Designing a minibinder for the Gp138 N-terminal domain-containing protein

The target is a phage protein Gp138 N-terminal domain-containing protein from Thalassospira, and the sequence used may be just one domain of it. Its site spans helices, a strand and the loop between them.

Target sequence: MSEYFARSALMQAVKDRLEVKPDRPEIVIGRISEIPAESLPAISIYAPVDNMEPKGAFWEFDASVNLNIEVHCQVAEGWCAAAEQETQSIIFTLFADGSFRRLWKKPPSISIKQFVSDKGGPMVGEIITMSGELQRPRVISIDAGELQGIDIEQGAIDNESAG

Starting binder, a helical chain of 72 residues: SIREELLRIFSEQEPYIPELIEKAKDVDEEVKEEILELFLFYLFNGGMGHPVYQKLWDALQEMDEKKLERAQ

A model of the two together, with the target as the first chain:
């Protein structure tokens, strides 16, 4: 339960940080449907389930994550340069932010790959994958819910009851 | 080759890095921007396995921590 919230919090923190730039393409977490051409360029964020390695105590885990940020572009001349510019902007924006850097135990490894796809319609762009270990929860506090920074009765923001 | 050129560029920057990290102790935003740019240069150009990459990250984290302590 709490590790699911940590990944959602990571994705939401990334979205919030990236949206500070006012002219950035629309960002959607967990996009599951085709992106209409009039909505391009667009950004998708997801963090697939990763390995969880026990550390002895049942509530202490090493969490590995793959954070995926996809830049989607219209199929048009110049898409390679546009995707590259957005990718660089995303990476600069995130790593300039101390709050983002502090989420990681060590610098994450980064992979950038181009894609050309006609699954659900022609799309081109780049996929940024940041892989690494997140900071373990510092403390499971006396208040319970320290992983979220809030108590359980506010679980709507952490729990996503609509799932 | 592109790999040989990148390795040459990394070698040219390495002597500068200890001085830059020493300057980072003063928590200067201009120095932090230089360190960030170098960190990202290594990131974008296949330098993530280079020992300097970790040192640059550590410097960024220390500068942020000191800035937070001074703001209290």
């Amino acid at each position: 339960m709490s590790e699911y919230f940590a990944r959602s919090a990571l994705m939401q923190a990334v979205k919030d940080r990236l949206e500070v730039k006012p002219d950035r393409p629309e960002i959607v977490i967990g996009r599951i449907s085709e992106i209409p051409a009039e909505s391009l360029p667009a950004i998708s964020i997801y963090a697939p389930v990763d390995n969880m390695e026990p550390k002895g105590a049942f509530w202490e885990f090493d969490a590995s994550v793959n954070l995926n940020i996809e830049v989607h572009c219209q199929v048009a001349e110049g898409w390679c340069a546009a995707a590259e510019q957005e990718t660089q902007s995303i990476i600069f924006t995130l790593f300039a932010d101390g709050s983002f850097r502090r989420l990681w135990k060590k610098p994450p490894s980064i992979s950038i790959k181009q894609f050309v796809s006609d699954k659900g319609g022609p799309m081109v762009g780049e996929i940024i994958t940041m892989s690494g270990e997140l900071q373990r929860p510092r403390v499971i506090s006396i208040d319970a819910g320290e992983l979220q920074g809030i108590d359980i009765e506010q679980g709507a923001i952490d729990n996503e009851s609509a799932g | 080759s592109i790999r040989e050129e990148l390795l040459r560029i990394f070698s040219e920057q390495e002597p500068y890095i200890p001085e830059l990290i020493e300057k980072a102790k003063d928590v200067d935003e201009e120095v932090k921007e230089e360190i960030l740019e170098l960190f990202l240069f290594y990131l974008f150009n296949g330098g993530m396995g280079h020992p300097v990459y970790q040192k640059l990250w550590d410097a960024l984290q220390e500068m942020d921590e000191k800035k937070l302590e001074r703001a209290q």

The target's helices present hydrophobic Ile91, Phe92, Phe95 and Ala96, along with polar Gln88 and positively charged Arg101 and Arg102. The loop includes Trp104, Lys106, Pro107 and Pro108, and the strand carries Ser109, Ile110 and Ile112. The binder faces them with its second and third helices and their connecting loop.

The structures and outcomes here are a computer's predictions, and none is a laboratory measurement. Each candidate is made from, and compared with, the best design so far, called the parent sequence. Residues numbered above 72 always belong to the target, and the others named belong to the binder.

The first candidate has tryptophan in place of Leu40, glutamate in place of Gln54 and alanine in place of Gln61. Leu40 rests on the target's Phe92 and Phe95, Gln54 touches Pro107, and Gln61 hydrogen-bonds to Arg101. With only these differences, would binding remain the same? No, it is predicted to fall sharply, and the binder cannot be placed reliably. Tryptophan may be too bulky here, and alanine cannot make glutamine's side-chain hydrogen bonds.

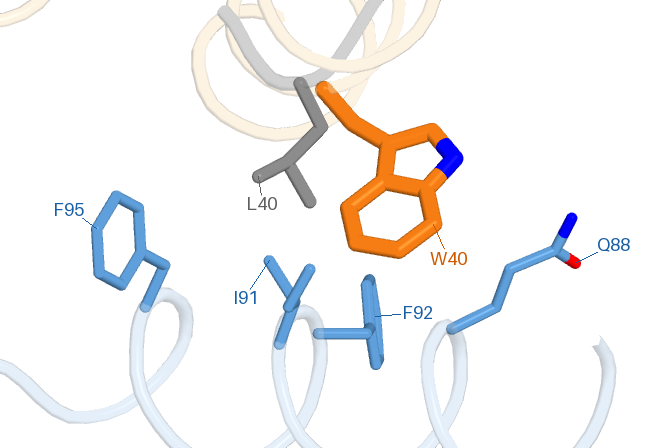
Tryptophan (orange, new) in place of Leu40 (gray, old), with the target's Gln88, Ile91, Phe92 and Phe95 (blue). These views use one predicted model apiece and draw its polar contacts as dashes; the discussion ignores those that don't recur across predictions.

Which way does affinity move with tyrosine in place of Leu40 and glutamine in place of Trp57, given that Leu40 meets Phe92 and Phe95 while Trp57 lies against Phe95, Arg101 and the target's loop? Steeply downward, in the prediction. No dependable bound arrangement emerges, plausibly because glutamine cannot cover the surface that tryptophan's broad ring does, though tyrosine may contribute.

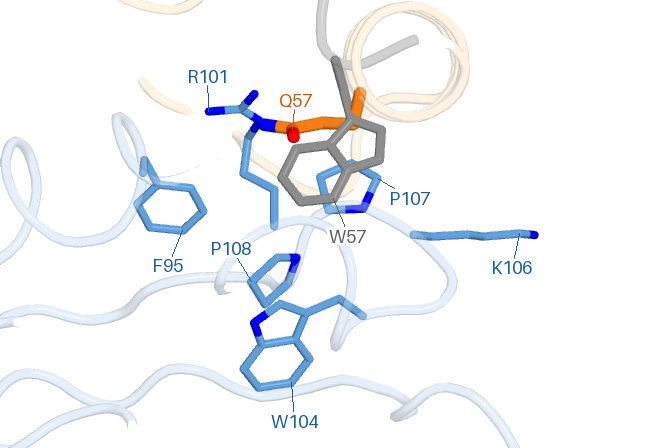
Glutamine in place of Trp57, overlaid on the earlier pose, with the target's Phe95, Arg101, Trp104 and Pro107.

How does binding shift, if at all, with lysine in place of Leu40, beside Phe92 and Phe95, and phenylalanine in place of Leu60, which leans on Arg101? Predicted binding drops greatly, and the binder's position becomes uncertain. Tryptophan, tyrosine and lysine all extend farther than leucine and carry polar groups, hinting that position 40 suits a compact hydrophobic residue, although none is tested alone.

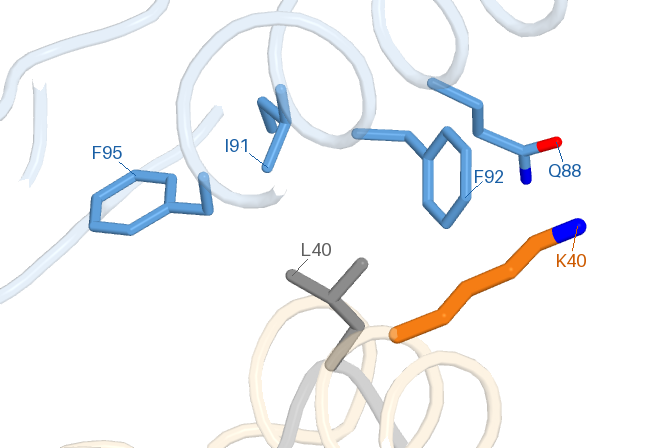
Lysine in place of Leu40, with the target's Gln88, Ile91, Phe92 and Phe95.

Would binding stay the same with phenylalanine in place of Tyr42, which has no lasting target contact, and glutamine in place of Met48, a loop residue touching Ile110? No, it is predicted to increase, and this candidate becomes the parent sequence. Gln48 still touches Ile110 and adds a hydrogen bond to its backbone, while Phe42 stays out of the interface. An amide pairing with the strand's backbone is a likely explanation, but the replacements are not separated.

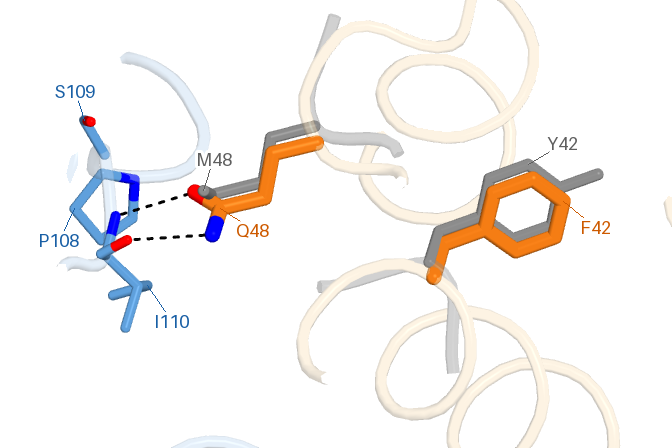
Glutamine in place of Met48 and phenylalanine in place of Tyr42, with the target's Pro108, Ser109 and Ile110.

On the binder's second helix, Leu36 meets Phe95 and Ala96, and Phe44 meets Gln88, Ile91 and Ile112. Where does affinity go with lysine in place of Leu36 and leucine in place of Phe44? Computed affinity goes far down. Lys36 keeps only Ala96, Leu44 no longer reaches Ile112, and the binder's Phe39 loses Pro107. Adding a charge and removing a ring probably thin the hydrophobic contact at both ends of this stretch.

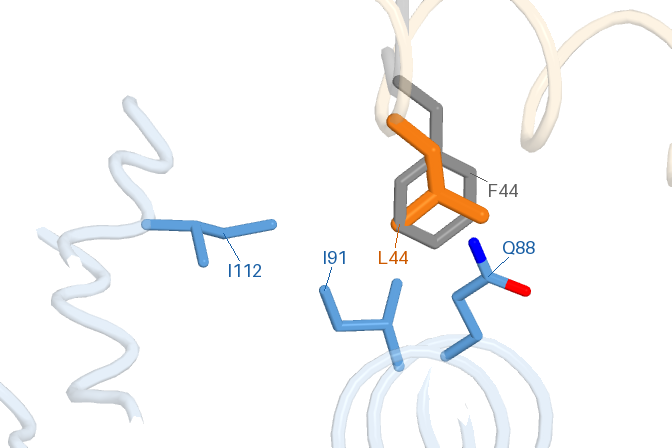
Leucine in place of Phe44, with the target's Gln88, Ile91 and Ile112.

In the parent sequence, Gln48 bonds to Ile110, Tyr53 lies on Pro107 and Leu68 touches Arg102. Does binding shift with threonine in place of Gln48, leucine in place of Tyr53 and tyrosine in place of Leu68? It is predicted to shift downward. Thr48 touches Ser109 instead, Leu53 only grazes Pro107, and Tyr68 has no stable partner. Elsewhere, losses include Gln61's bond to the Arg101 backbone. Threonine may be too short to bond as glutamine does.

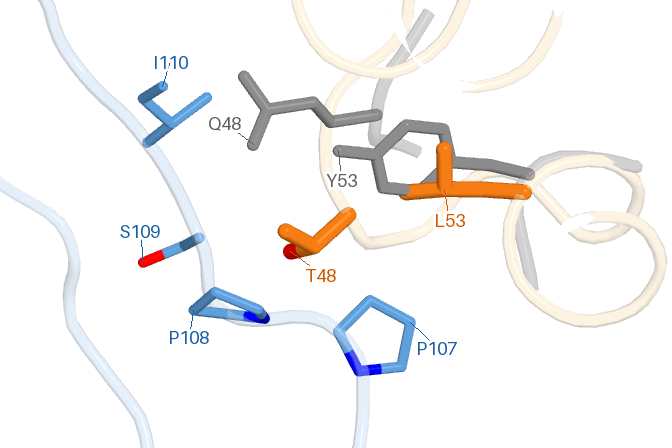
Threonine in place of Gln48 and leucine in place of Tyr53, with the target's Pro107 through Ile110.

If the only differences were alanine in place of Phe39, which touches Phe95 and Pro107, and methionine in place of Leu60, which touches Arg101, would binding hold steady? No, a large decrease is predicted. Met60 keeps Arg101 and adds a backbone hydrogen bond, but Ala39 loses touch with the target. The binder's Leu43 also loses Phe95, and Trp57 loses Trp104 and Lys106, suggesting that the Phe39 ring helps seat its neighbors.

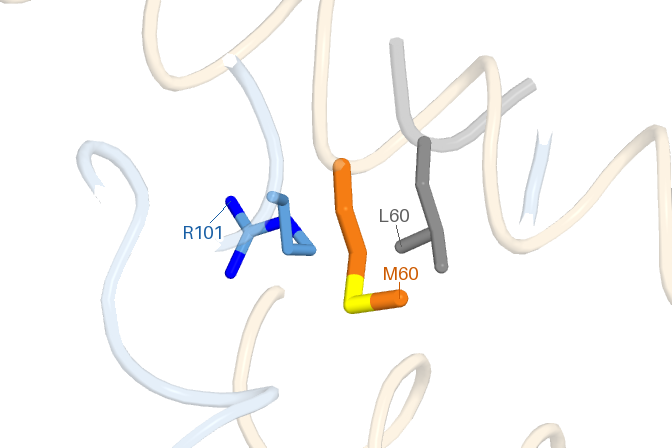
Methionine in place of Leu60, with the target's Arg101.

In which direction does affinity move with aspartate in place of Ser11, outside the interface, and glutamate in place of Lys32, whose positive charge sits near Arg101? Predicted affinity moves upward, and both replacements enter the parent sequence. Glu32 forms a salt bridge with Arg101, while Asp11 makes no lasting contact. The binder's Asp64 gives up its own bridge to Arg101 and touches Gly98, and Leu60 gains a backbone hydrogen bond with Arg101. Turning repulsion into attraction is the likeliest reason for the pair's gain.

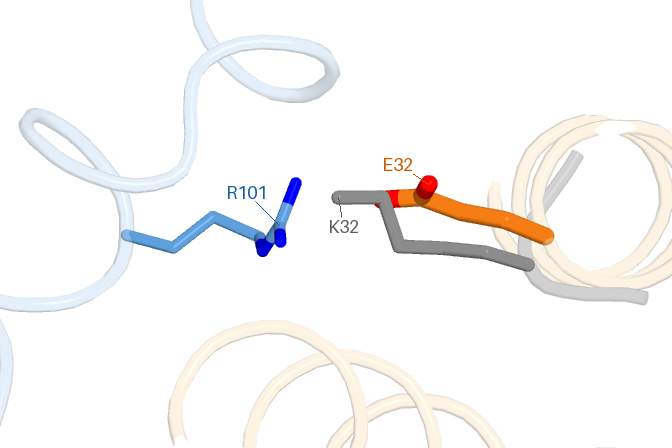
Glutamate in place of Lys32, with the target's Arg101.

Leu7 and Glu30 have no regular target partner, whereas Gln61 hydrogen-bonds to Arg101. What happens to binding with asparagine in place of Leu7, alanine in place of Glu30 and isoleucine in place of Gln61? It is predicted to rise, making this the parent sequence. Of the new residues only Ile61 meets the target, lying against Arg101 and Arg102. Asp64 regains its salt bridge, Leu60 loses its backbone bond, and Lys67 comes near the like charge of Arg101. Isoleucine may suit the arginines' hydrocarbon stems, though the other replacements could act indirectly.

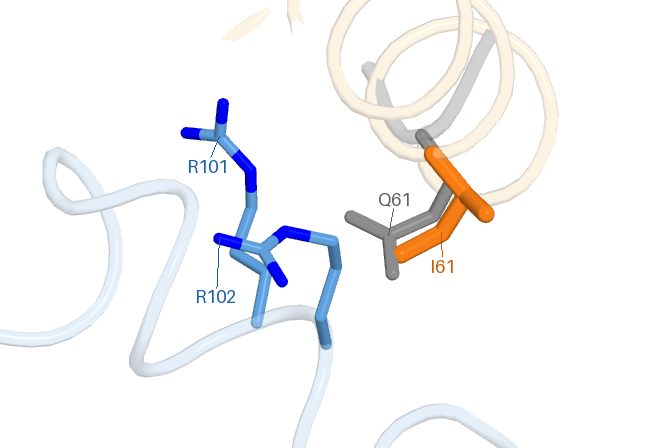
Isoleucine in place of Gln61, with the target's Arg101 and Arg102.

Phe39 now touches Phe95, Gln54 touches Pro107, and Leu60 touches Arg101. Would binding be unchanged with leucine in place of Phe39, methionine in place of Gln54 and tyrosine in place of Leu60? No, it is expected to weaken greatly. With no trustworthy complex to inspect, the cause is unclear, but as with alanine, a smaller residue at position 39 may leave a gap.

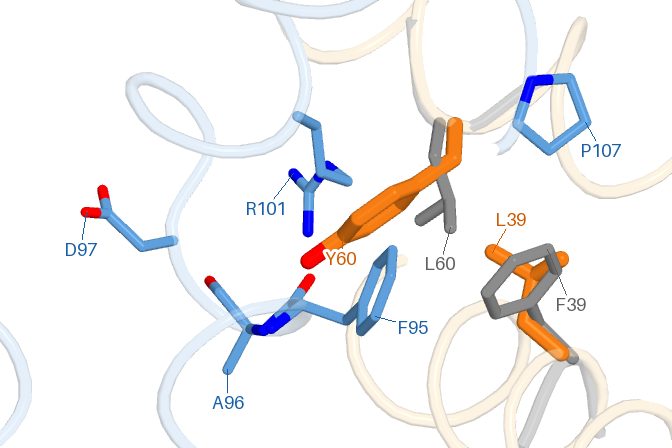
Tyrosine in place of Leu60 and leucine in place of Phe39, overlaid on the earlier pose, with the target's Phe95, Arg101 and Pro107.

Leu43 nestles among Ile91, Phe95 and Ile110, while Leu60 touches Arg101 and Asp64 pairs with its charge. Which way does affinity go with methionine in place of Leu43, aspartate in place of Leu60 and asparagine in place of Asp64? Far downward, by prediction, with no settled placement for the binder. Losing a hydrophobic contact and a salt bridge could both matter, as could methionine's different shape.

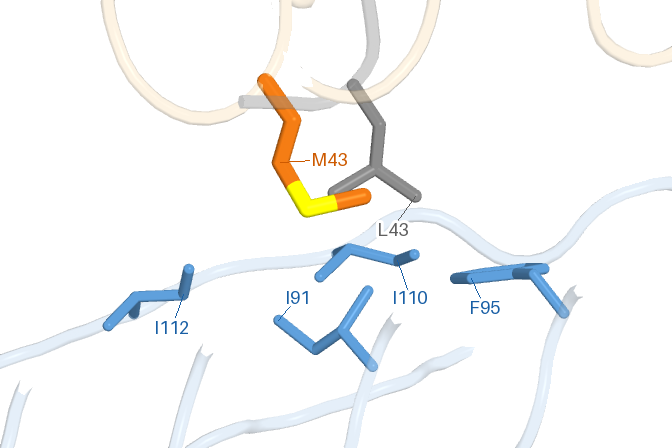
Methionine in place of Leu43, with the target's Ile91, Phe95, Ile110 and Ile112.

How does binding respond to tyrosine in place of both Leu40, now resting on Phe92, and Leu43, which meets Ile91, Phe95 and Ile110? Modelled binding falls steeply, and no reliable complex results. Large rings tipped with hydroxyl groups probably crowd this hydrophobic surface, in keeping with the earlier replacements at position 40.

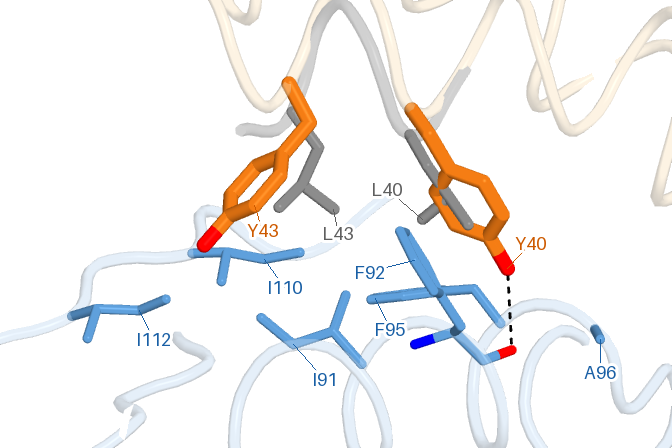
Tyrosine in place of Leu40 and Leu43, with the target's Ile91, Phe92, Phe95 and Ile110.

Would binding remain the same with serine in place of Ala24, which lacks a target partner, and isoleucine in place of Leu43, among Ile91, Phe95 and Ile110? No, it is predicted to decrease. Ser24 stays out of contact, and Ile43 retains only Ile110. Isoleucine matches leucine in size but branches nearer the backbone, so shape seems to matter here.

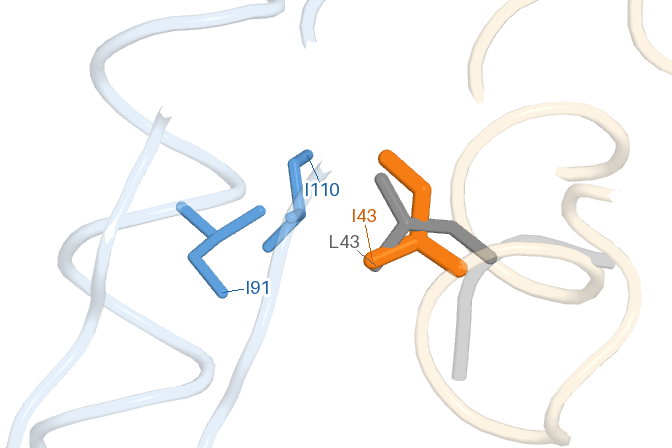
Isoleucine in place of Leu43, with the old binder overlaid on the new pose beside the target's Ile91 and Ile110.

Glu32 pairs with Arg101, Leu36 covers Phe92, Phe95 and Ala96, and Leu68 touches Arg102. Where does affinity move with tyrosine in place of Glu32, methionine in place of Leu36 and phenylalanine in place of Leu68? Computed affinity moves sharply down. Tyr32 offers Arg101 a hydrogen bond without a charge, Phe68 does not hold Arg102, and Met36, like lysine before it, keeps only Ala96. Lost charge pairing and lost hydrophobic contact probably add together.

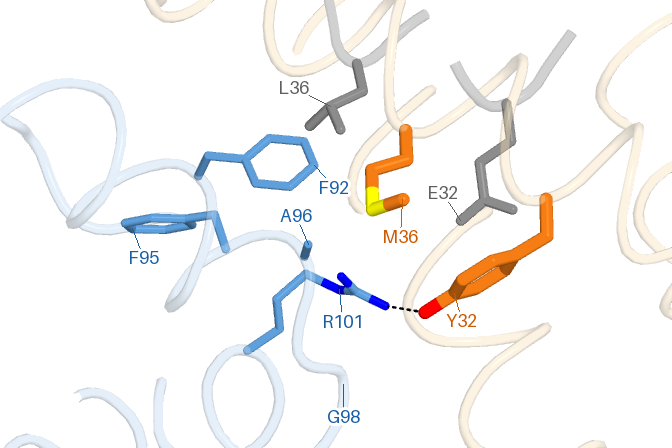
Methionine in place of Leu36 and tyrosine in place of Glu32, with the target's Phe92, Phe95, Ala96 and Arg101.

Is there any shift in binding with glutamine in place of Asn7, outside the interface, and methionine in place of Ile61, which lies against Arg101 and Arg102? Yes, the predicted shift is downward. Met61 touches the same arginines and Gln7 remains out of contact, so the contacts do not explain the loss.

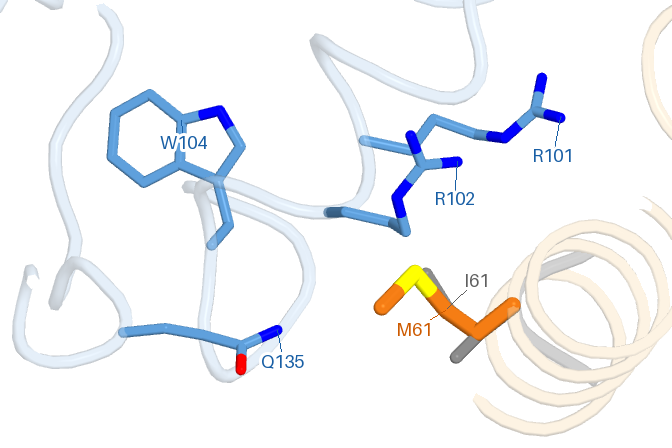
Methionine in place of Ile61, with the target's Arg101, Arg102, Trp104 and Gln135.

Glu32 bridges to Arg101, Phe39 meets Phe95, and Phe44 meets Gln88, Ile91 and Ile112. Would binding stay level with tyrosine in place of Glu32, isoleucine in place of Phe39 and tyrosine in place of Phe44? No, it is predicted to be much weaker. Tyr32 merely rests on Arg101, Ile39 loses contact, and Tyr44 trades Ile91 for Glu84. The whole binder shifts, gaining contacts on the target's helices while Gln48 and Tyr53 lose their packing against Ile110 and Pro107. The original phenylalanines may help fix its position.

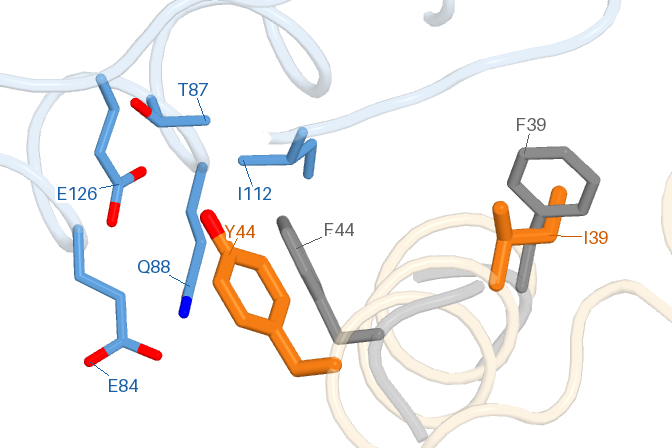
Tyrosine in place of Phe44 and isoleucine in place of Phe39, with the old binder overlaid on the new pose beside the target's Glu84, Gln88 and Ile112.

Glu37 just brushes Phe92, Leu43 meets Ile91, Phe95 and Ile110, and Gln54 touches Pro107. Which direction does affinity take with phenylalanine in place of Glu37, isoleucine in place of Leu43 and proline in place of Gln54? Downward, according to the prediction. Neither Phe37 nor Pro54 keeps a target contact, and Ile43 again holds only Ile110. The repeat points toward isoleucine's shape, though proline may also disturb the third helix.

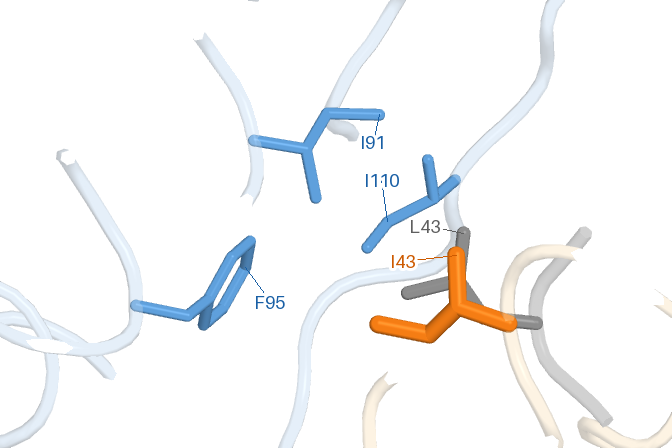
Isoleucine in place of Leu43, with the target's Ile91, Phe95 and Ile110.

The best design overall is the parent sequence carrying Asn7, Asp11, Ala30, Glu32, Phe42, Gln48 and Ile61. It is predicted to bind far better than the starting binder, and its interface is modelled with confidence.

Final sequence: SIREELNRIFDEQEPYIPELIEKAKDVDEAVEEEILELFLFFLFNGGQGHPVYQKLWDALIEMDEKKLERAQ

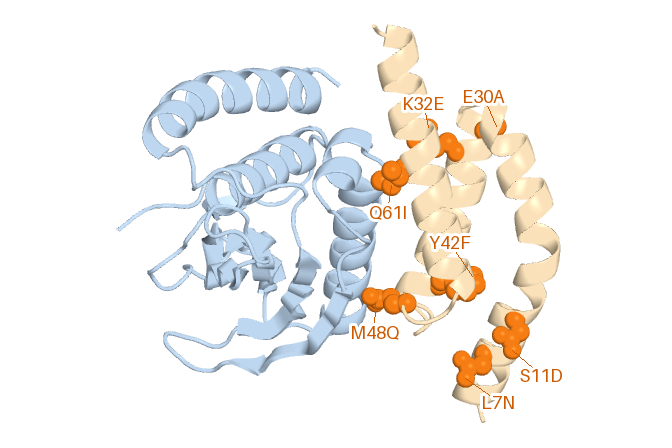
The final complex, with the target pale blue, the binder pale orange and side chains that differ from the start as orange spheres.

What does this target want from a binder? The predictions favor a closely fitted hydrophobic face on the second helix, with leucines at 36, 40 and 43 and phenylalanines at 39 and 44 covering the target's Ile91, Phe92, Phe95, Ile110 and Ile112. They favor aromatic Tyr53 and Trp57 against the target's loop, and glutamine at 48 to reach the Ile110 backbone. Around Arg101 and Arg102, they favor negative charges at 32 and 64 together with aliphatic Leu60, Ile61 and Leu68.

Predicted binding is weaker in candidates with bulky or charged residues at 40, smaller residues at 39, tyrosine at 32, or any of the tested substitutes for leucine at 36 and 43, even similar hydrophobic ones. Because every candidate combines replacements, these preferences for individual positions remain inferences.